# A nanobody against a bacterial polymer-forming cytoskeletal protein

The starting design is a nanobody of 113 residues, and the model cannot place it on its target with confidence. That target is a polymer-forming cytoskeletal protein from bacteria, or possibly one domain of it. Every structure and outcome described here is computed, and none comes from an experiment.

Target sequence: MANTTIGSSIVIEGEITSQEAVVVQGTVKGKIETSQSVFVENSATVEADVTGESVEVSGNVTGNVDAQTRVEIKAEGSMVGDVKSPRILIADGARYKGSIDMGQ

Starting design: QVQLQESGGGLVQPGGSLRLSCAASGTDSSLPNAGWYRQAPGKERELVASILGSDNTEYAESVEGRFTISRDNVKNTLYLQMNSLKPEDTAMYYCRDFEYGSWGQGTQVTVSS

This is the structural model for those sequences.
Amino acid sequence: MANTTIGSSIVIEGEITSQEAVVVQGTVKGKIETSQSVFVENSATVEADVTGESVEVSGNVTGNVDAQTRVEIKAEGSMVGDVKSPRILIADGARYKGSIDMGQ
Amino acid sequence: QVQLQESGGGLVQPGGSLRLSCAASGTDSSLPNAGWYRQAPGKERELVASILGSDNTEYAESVEGRFTISRDNVKNTLYLQMNSLKPEDTAMYYCRDFEYGSWGQGTQVTVSS
Repeated sequence: MANTTIGSSIVIEGEITSQEAVVVQGTVKGKIETSQSVFVENSATVEADVTGESVEVSGNVTGNVDAQTRVEIKAEGSMVGDVKSPRILIADGARYKGSIDMGQ
Repeated sequence: QVQLQESGGGLVQPGGSLRLSCAASGTDSSLPNAGWYRQAPGKERELVASILGSDNTEYAESVEGRFTISRDNVKNTLYLQMNSLKPEDTAMYYCRDFEYGSWGQGTQVTVSS
């Protein structure tokens, strides 16, 4: 239904707390926390810890990602940091460096 | 859904080598994101090696330089080449598919003189 979009020209240094899906097209430094999905789009630079229901990375993420259901790093995506999620999909072509924790 | 079957464990002397295999089968039997875990007696199960996507491999410090993870996408098989084995490598070894979280049944590796 509703989501929050951080446009490509936006730079946020701080903490984002939401109950909606968060779509990042710009720059976020600090923290993103939502009870729903986070989409880091191709144009985005995220230097933050990210917590969500699911997290999809098509842009650049530096930081730790904690997802309740799934983390996906798309072919165009790049991530450095630790991932905690019961399901992890890193597409062919994606760049990932870090440790994983799938729980259970 | 994926089903995993490990093989290749056994008894080996210190300094020896073993190659573990993990064959995937089922409806979606590819293993693009997978790894090897081990559980020594009295210890928690720990990640030993992982391969994510096309070229991202990572190893536990205790096995770096001695173990090599690889994958054959034609056979849908994950491998762990274990060289220079030490008694502390004794454990039950499990493969795990990271997309579905599935585990194999495990294969025992015992390193003793």

Residues are numbered sequentially along each chain, not by an antibody scheme. Each round makes substitutions in the binder and compares the variant with the working design, the best one so far.

## Round 1

Q: What follows from E58K, a charge reversal in CDR2?

A: It is predicted to improve binding, and K58 enters the working design. The binder now adopts a credible pose, in which K58 just grazes target G98. So light a contact does not explain the gain.

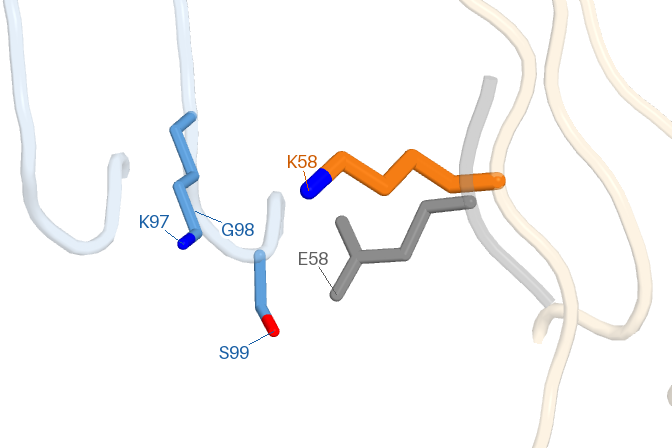
E58K near target K97, G98 and S99, with the old side chain in gray, the new one in orange and target residues in blue. Here and below, any dashes link polar atoms that lie close in one sampled model; some don't hold up in repeat predictions, and the text doesn't count them.

## Round 2

Q: How does G101W, in CDR3, fare?

A: The variant is a far poorer predicted binder and is dropped. Binder G101 lies lightly against target P86 and M102, whereas with tryptophan the model finds no reliable pose. The site may lack room for a large ring, or the loop may need glycine's flexibility.

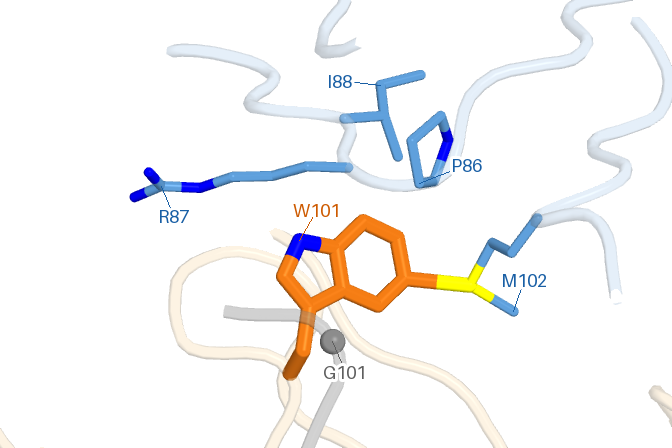
G101W with target P86, R87, I88 and M102.

## Round 3

Q: F98Y adds a hydroxyl to a CDR3 ring. What is the effect?

A: It scores far below the working design, so F98 stays. Binder F98 makes a backbone-to-backbone hydrogen bond with target I88 and rests against target I100 and M102. With tyrosine, the placement becomes uncertain. These nonpolar neighbours plausibly offer the hydroxyl neither space nor a partner.

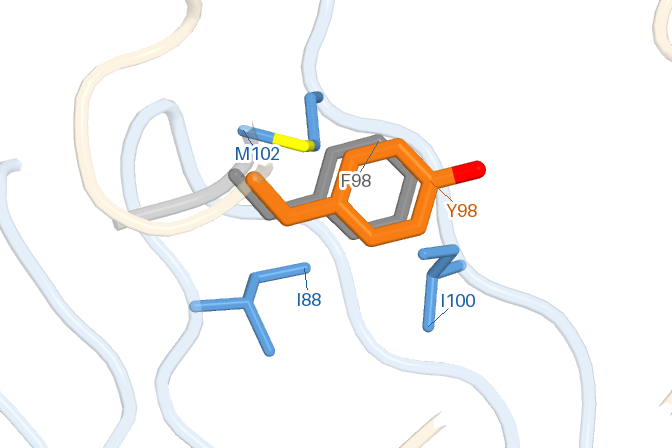
F98Y with target I88, I100 and M102.

## Round 4

Q: What happens when R96M removes a positive charge from CDR3?

A: The substitution is predicted to impair binding severely and is set aside. Binder R96 lies along target M102 and hydrogen-bonds to the backbone of target G103 and Q104. Methionine has no group to donate those bonds, which may be why no dependable pose remains.

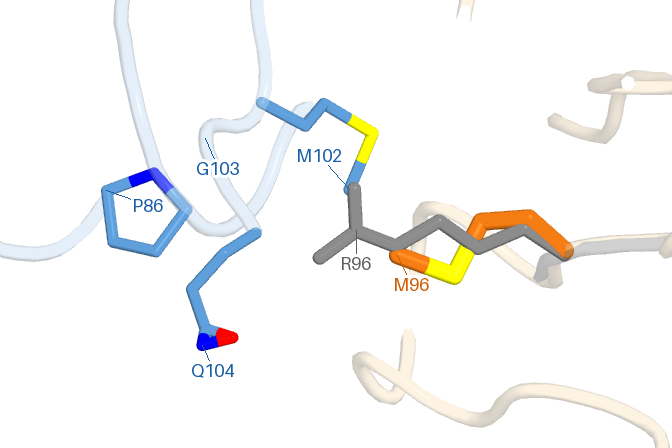
R96M, laid onto the earlier design's pose, with target P86, M102, G103 and Q104.

## Round 5

Q: How does E99D, which shortens an acidic CDR3 side chain, compare?

A: It is inferior by the score, and E99 remains. The binder's glutamate leans on target L89, while the aspartate variant cannot be placed confidently. Since the charge is the same, glutamate's extra methylene may be what lets it cover the leucine.

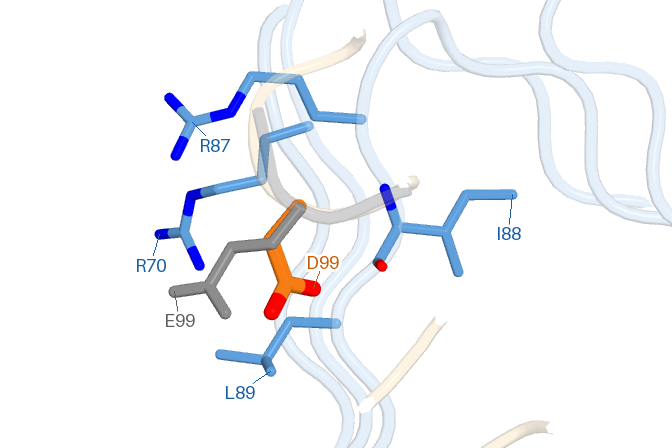
E99D with target R70, R87, I88 and L89.

## Round 6

Q: L52I exchanges a CDR2 leucine for its isomer. What results?

A: A much poorer predicted binder results, and it is discarded. Binder L52 nestles against a hydrophobic patch of target I90, Y96 and I100, but isoleucine leaves the pose unresolved. The two residues are equal in size and similarly nonpolar, so shape probably matters here.

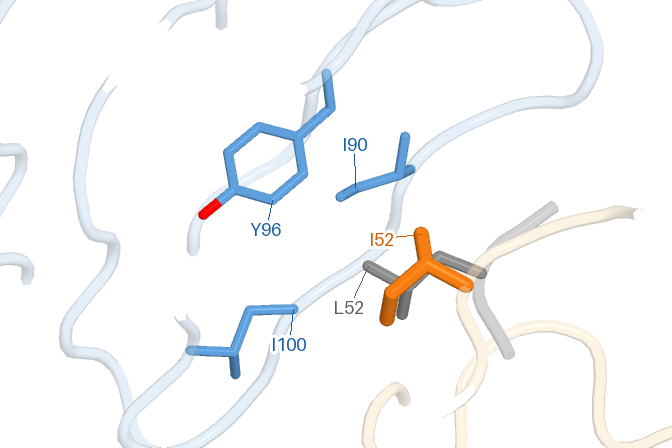
L52I with target I90, Y96 and I100.

## Round 7

Q: What does Y100K do in CDR3?

A: It scores below the working design, which keeps Y100. The binder's tyrosine only brushes target R87, yet the lysine variant has no trustworthy pose. Repulsion between the two positive side chains is a possible cause.

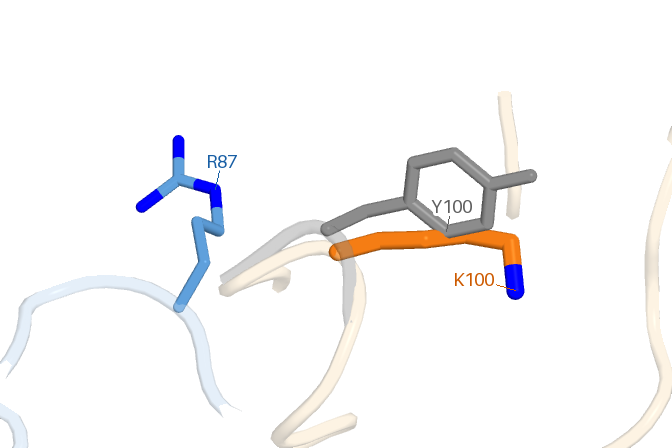
Y100K with target R87.

## Round 8

Q: How does G101D, a small acidic residue in CDR3, fare?

A: It is predicted to impair binding greatly and is not kept. As with tryptophan, the model can no longer settle the binder where G101 skims target P86 and M102. Two very different side chains give the same result, which suggests that having none is the useful feature.

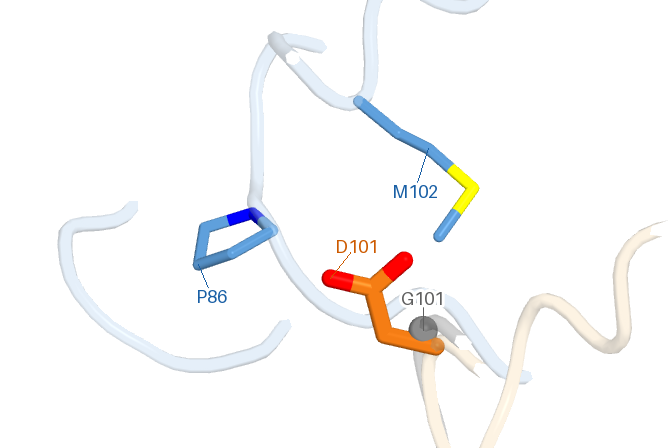
G101D with target P86 and M102.

## Round 9

Q: What comes of P32Y, in CDR1?

A: The variant is a better predicted binder and becomes the working design. Binder P32 has no consistent contact with the target, whereas Y32 lies against target D92 and hydrogen-bonds to it. Binder S54 meanwhile loses its own bond to D92. The gain could come from the new contact, from freeing the loop of proline's rigidity, or from both.

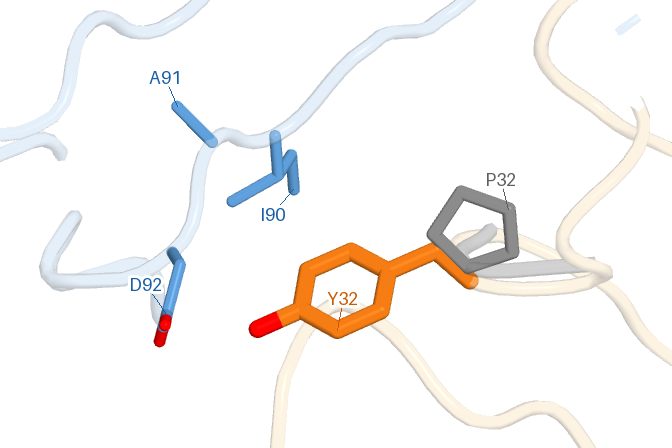
P32Y with target I90, A91 and D92.

## Round 10

Q: What is the joint effect of N33M in CDR1 and E99Y in CDR3?

A: The pair scores far below the working design, and neither is carried forward. Binder N33 sits against target I90 and hydrogen-bonds to its backbone. Binder E99 touches target L89 and shares a backbone hydrogen bond with target R87. The variant has no convincing pose, and the loss cannot be assigned to either substitution alone.

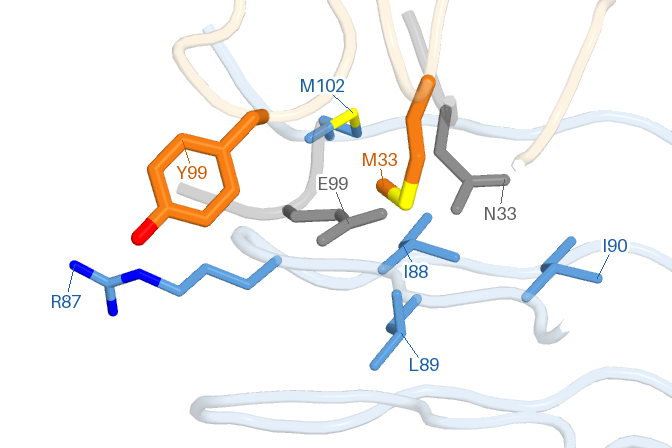
E99Y and N33M with target R87, I88, L89, I90 and M102.

## Round 11

Q: L52V puts a smaller nonpolar residue into CDR2. How does it compare?

A: It is far superior by the score, and V52 joins the working design. Valine keeps leucine's contacts with target I90 and Y96 but gives up target I100, while binder N56 newly settles against Y96. A shorter side chain may let CDR2 seat more closely. Isoleucine branches at the same carbon as valine and scored poorly, so compactness is a likelier explanation than branching.

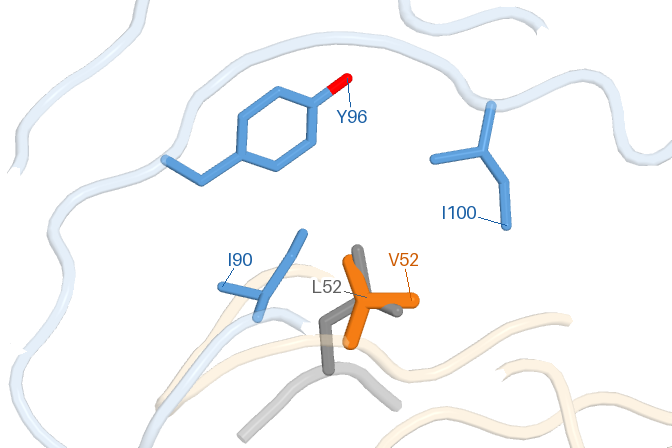
L52V with target I90, Y96 and I100.

## Round 12

Q: What happens when Y32A in CDR1 is combined with G101D in CDR3?

A: The combination is a far poorer predicted binder and is dropped. Binder A32 loses tyrosine's hold on target D92, and binder D101 grazes target P86 and R87 instead of P86 and M102. Elsewhere, binder S54 gains hydrogen bonds to target D92 and the G93 backbone, and binder N33 meets target L89. G101D was costly alone in round 8 and could account for the decline, so alanine's own effect is unknown.

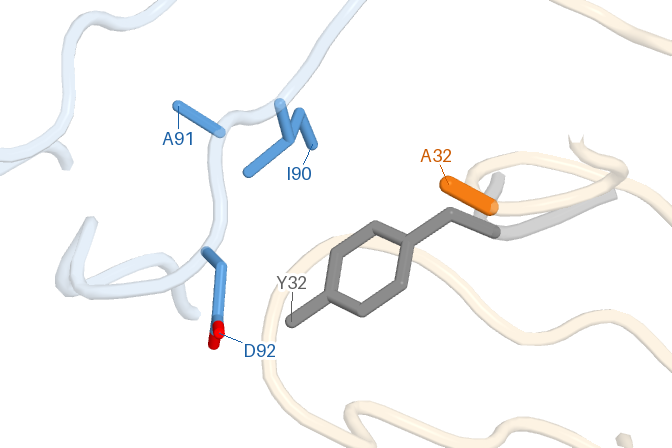
Y32A with target I90, A91 and D92.

## Round 13

Q: How do N33M in CDR1 and G101W in CDR3 fare together?

A: They are predicted to impair binding heavily, and the working design stands. The model cannot position this variant reliably. Methionine lacks the amide with which binder N33 can bond to the backbone of target I90, and tryptophan may crowd target P86 and M102. Because G101W alone scored very poorly in round 2, this says little about N33M itself.

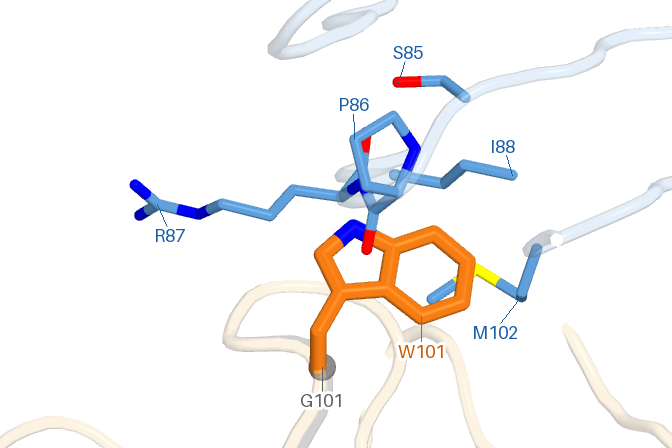
G101W, laid onto the earlier design's pose, with target S85, P86, R87, I88 and M102.

## Round 14

Q: F98S trades a CDR3 ring for a small polar side chain. What follows?

A: The variant is greatly inferior by the score and is set aside. Serine could in principle keep the backbone bond to target I88, but it cannot cover target I100 and M102 as binder F98 does, and the pose becomes uncertain. Together with F98Y, this suggests a site suited to a bulky, wholly nonpolar side chain.

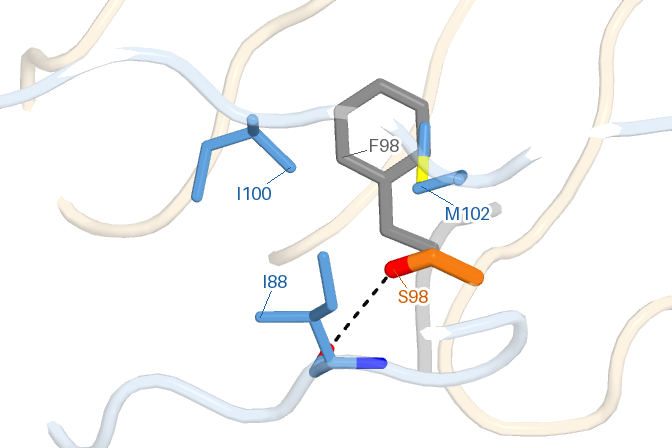
F98S with target I88, I100 and M102.

## Round 15

Q: What is the effect of Y32S in CDR1 together with N56Y in CDR2?

A: The pair is predicted to improve binding, and both enter the working design. Binder N56 touches target Y96 and hydrogen-bonds to the backbone of target Y96 and G98. Y56 keeps the G98 bond and spreads across both Y96 and target K97.

Binder S32 makes no lasting target contact, but binder S54 now bonds to target D92 and the G93 backbone, as it did alongside A32. Binder E99 loses its backbone bond to target R87. This round alone cannot divide the credit between the substitutions.

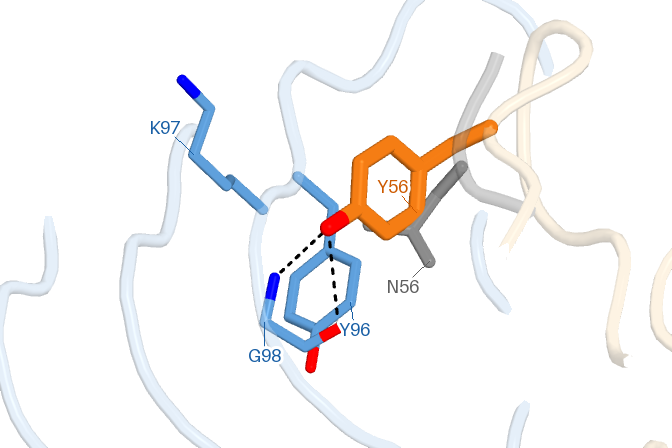
N56Y with target Y96, K97 and G98.

## Round 16

Q: What does Y56N do, restoring the CDR2 asparagine while binder S32 stays?

A: It scores below the working design, so Y56 is retained. Binder N56 touches target Y96 and bonds to its backbone, but lacks tyrosine's contact with target K97 and its bond to target G98. This isolates a benefit of Y56, probably from the broad surface its ring offers to an aromatic neighbour and lysine's hydrocarbon stem.

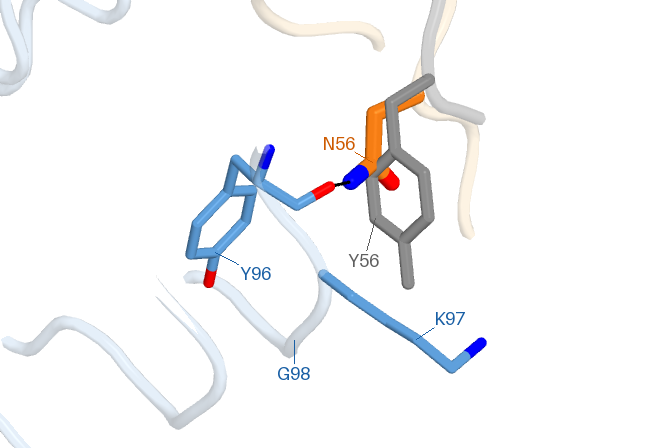
Y56N with target Y96, K97 and G98.

## Round 17

Q: How does G101D in CDR3 fare on the present working design?

A: It is a far poorer predicted binder and is not adopted. Binder D101 lightly touches target P86 and R87, losing glycine's faint contact with target M102, while binder E99 regains its backbone bond to R87. These small shifts do not explain so large a drop. A need for glycine's small size or flexibility would fit every variant tried here.

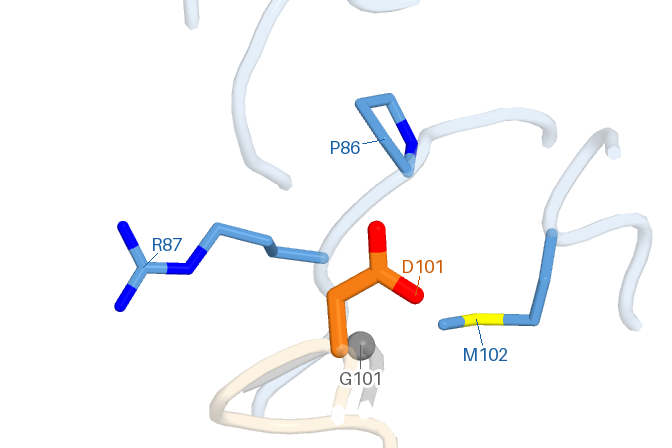
G101D with target P86, R87 and M102.

## The final design

The best design overall is the one from round 15, which differs from the start by P32S, L52V, N56Y and E58K. It scores far above the starting design, and its predicted interface is confident.

Final design: QVQLQESGGGLVQPGGSLRLSCAASGTDSSLSNAGWYRQAPGKERELVASIVGSDYTKYAESVEGRFTISRDNVKNTLYLQMNSLKPEDTAMYYCRDFEYGSWGQGTQVTVSS

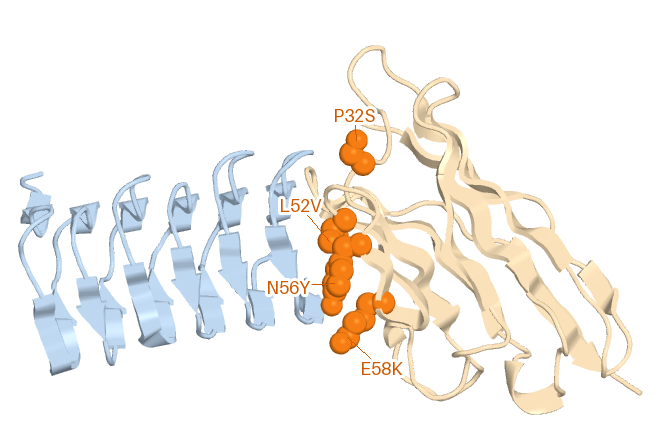
The final complex, with the target in pale blue, the binder in pale orange and the side chains that differ from the start as orange spheres.

## What this target wants from a binder

The predictions favor a binder that covers the nonpolar side chains of the target's strands, between I88 and I100, and hydrogen-bonds to exposed backbone there and in the adjoining loops.

In CDR3, they favor phenylalanine at binder position 98, pairing with the backbone of target I88 and covering target I100 and M102. Binder R96 adds contact with M102 and a hydrogen bond to the backbone of target G103, while binder E99 supplies the length to lie against target L89.

In CDR2, they favor a compact nonpolar valine at 52 against target I90 and Y96, and a tyrosine at 56 across target Y96 and K97. Lysine scores above glutamate at binder position 58, for reasons the contacts leave unclear. Binder S54 bonds to target D92 and G93, a role that seems to require a residue smaller than tyrosine at binder position 32. In CDR1, N33 meets target L89 and I90 and bonds to the I90 backbone, though it is never replaced on its own.

The predictions argue against replacing binder G101, putting a hydroxyl-bearing residue at 98, removing the hydrogen-bond donors at 96, shortening E99 or placing lysine at 100. They also disfavor isoleucine at 52, where a single carbon separates a large predicted loss from a large predicted gain.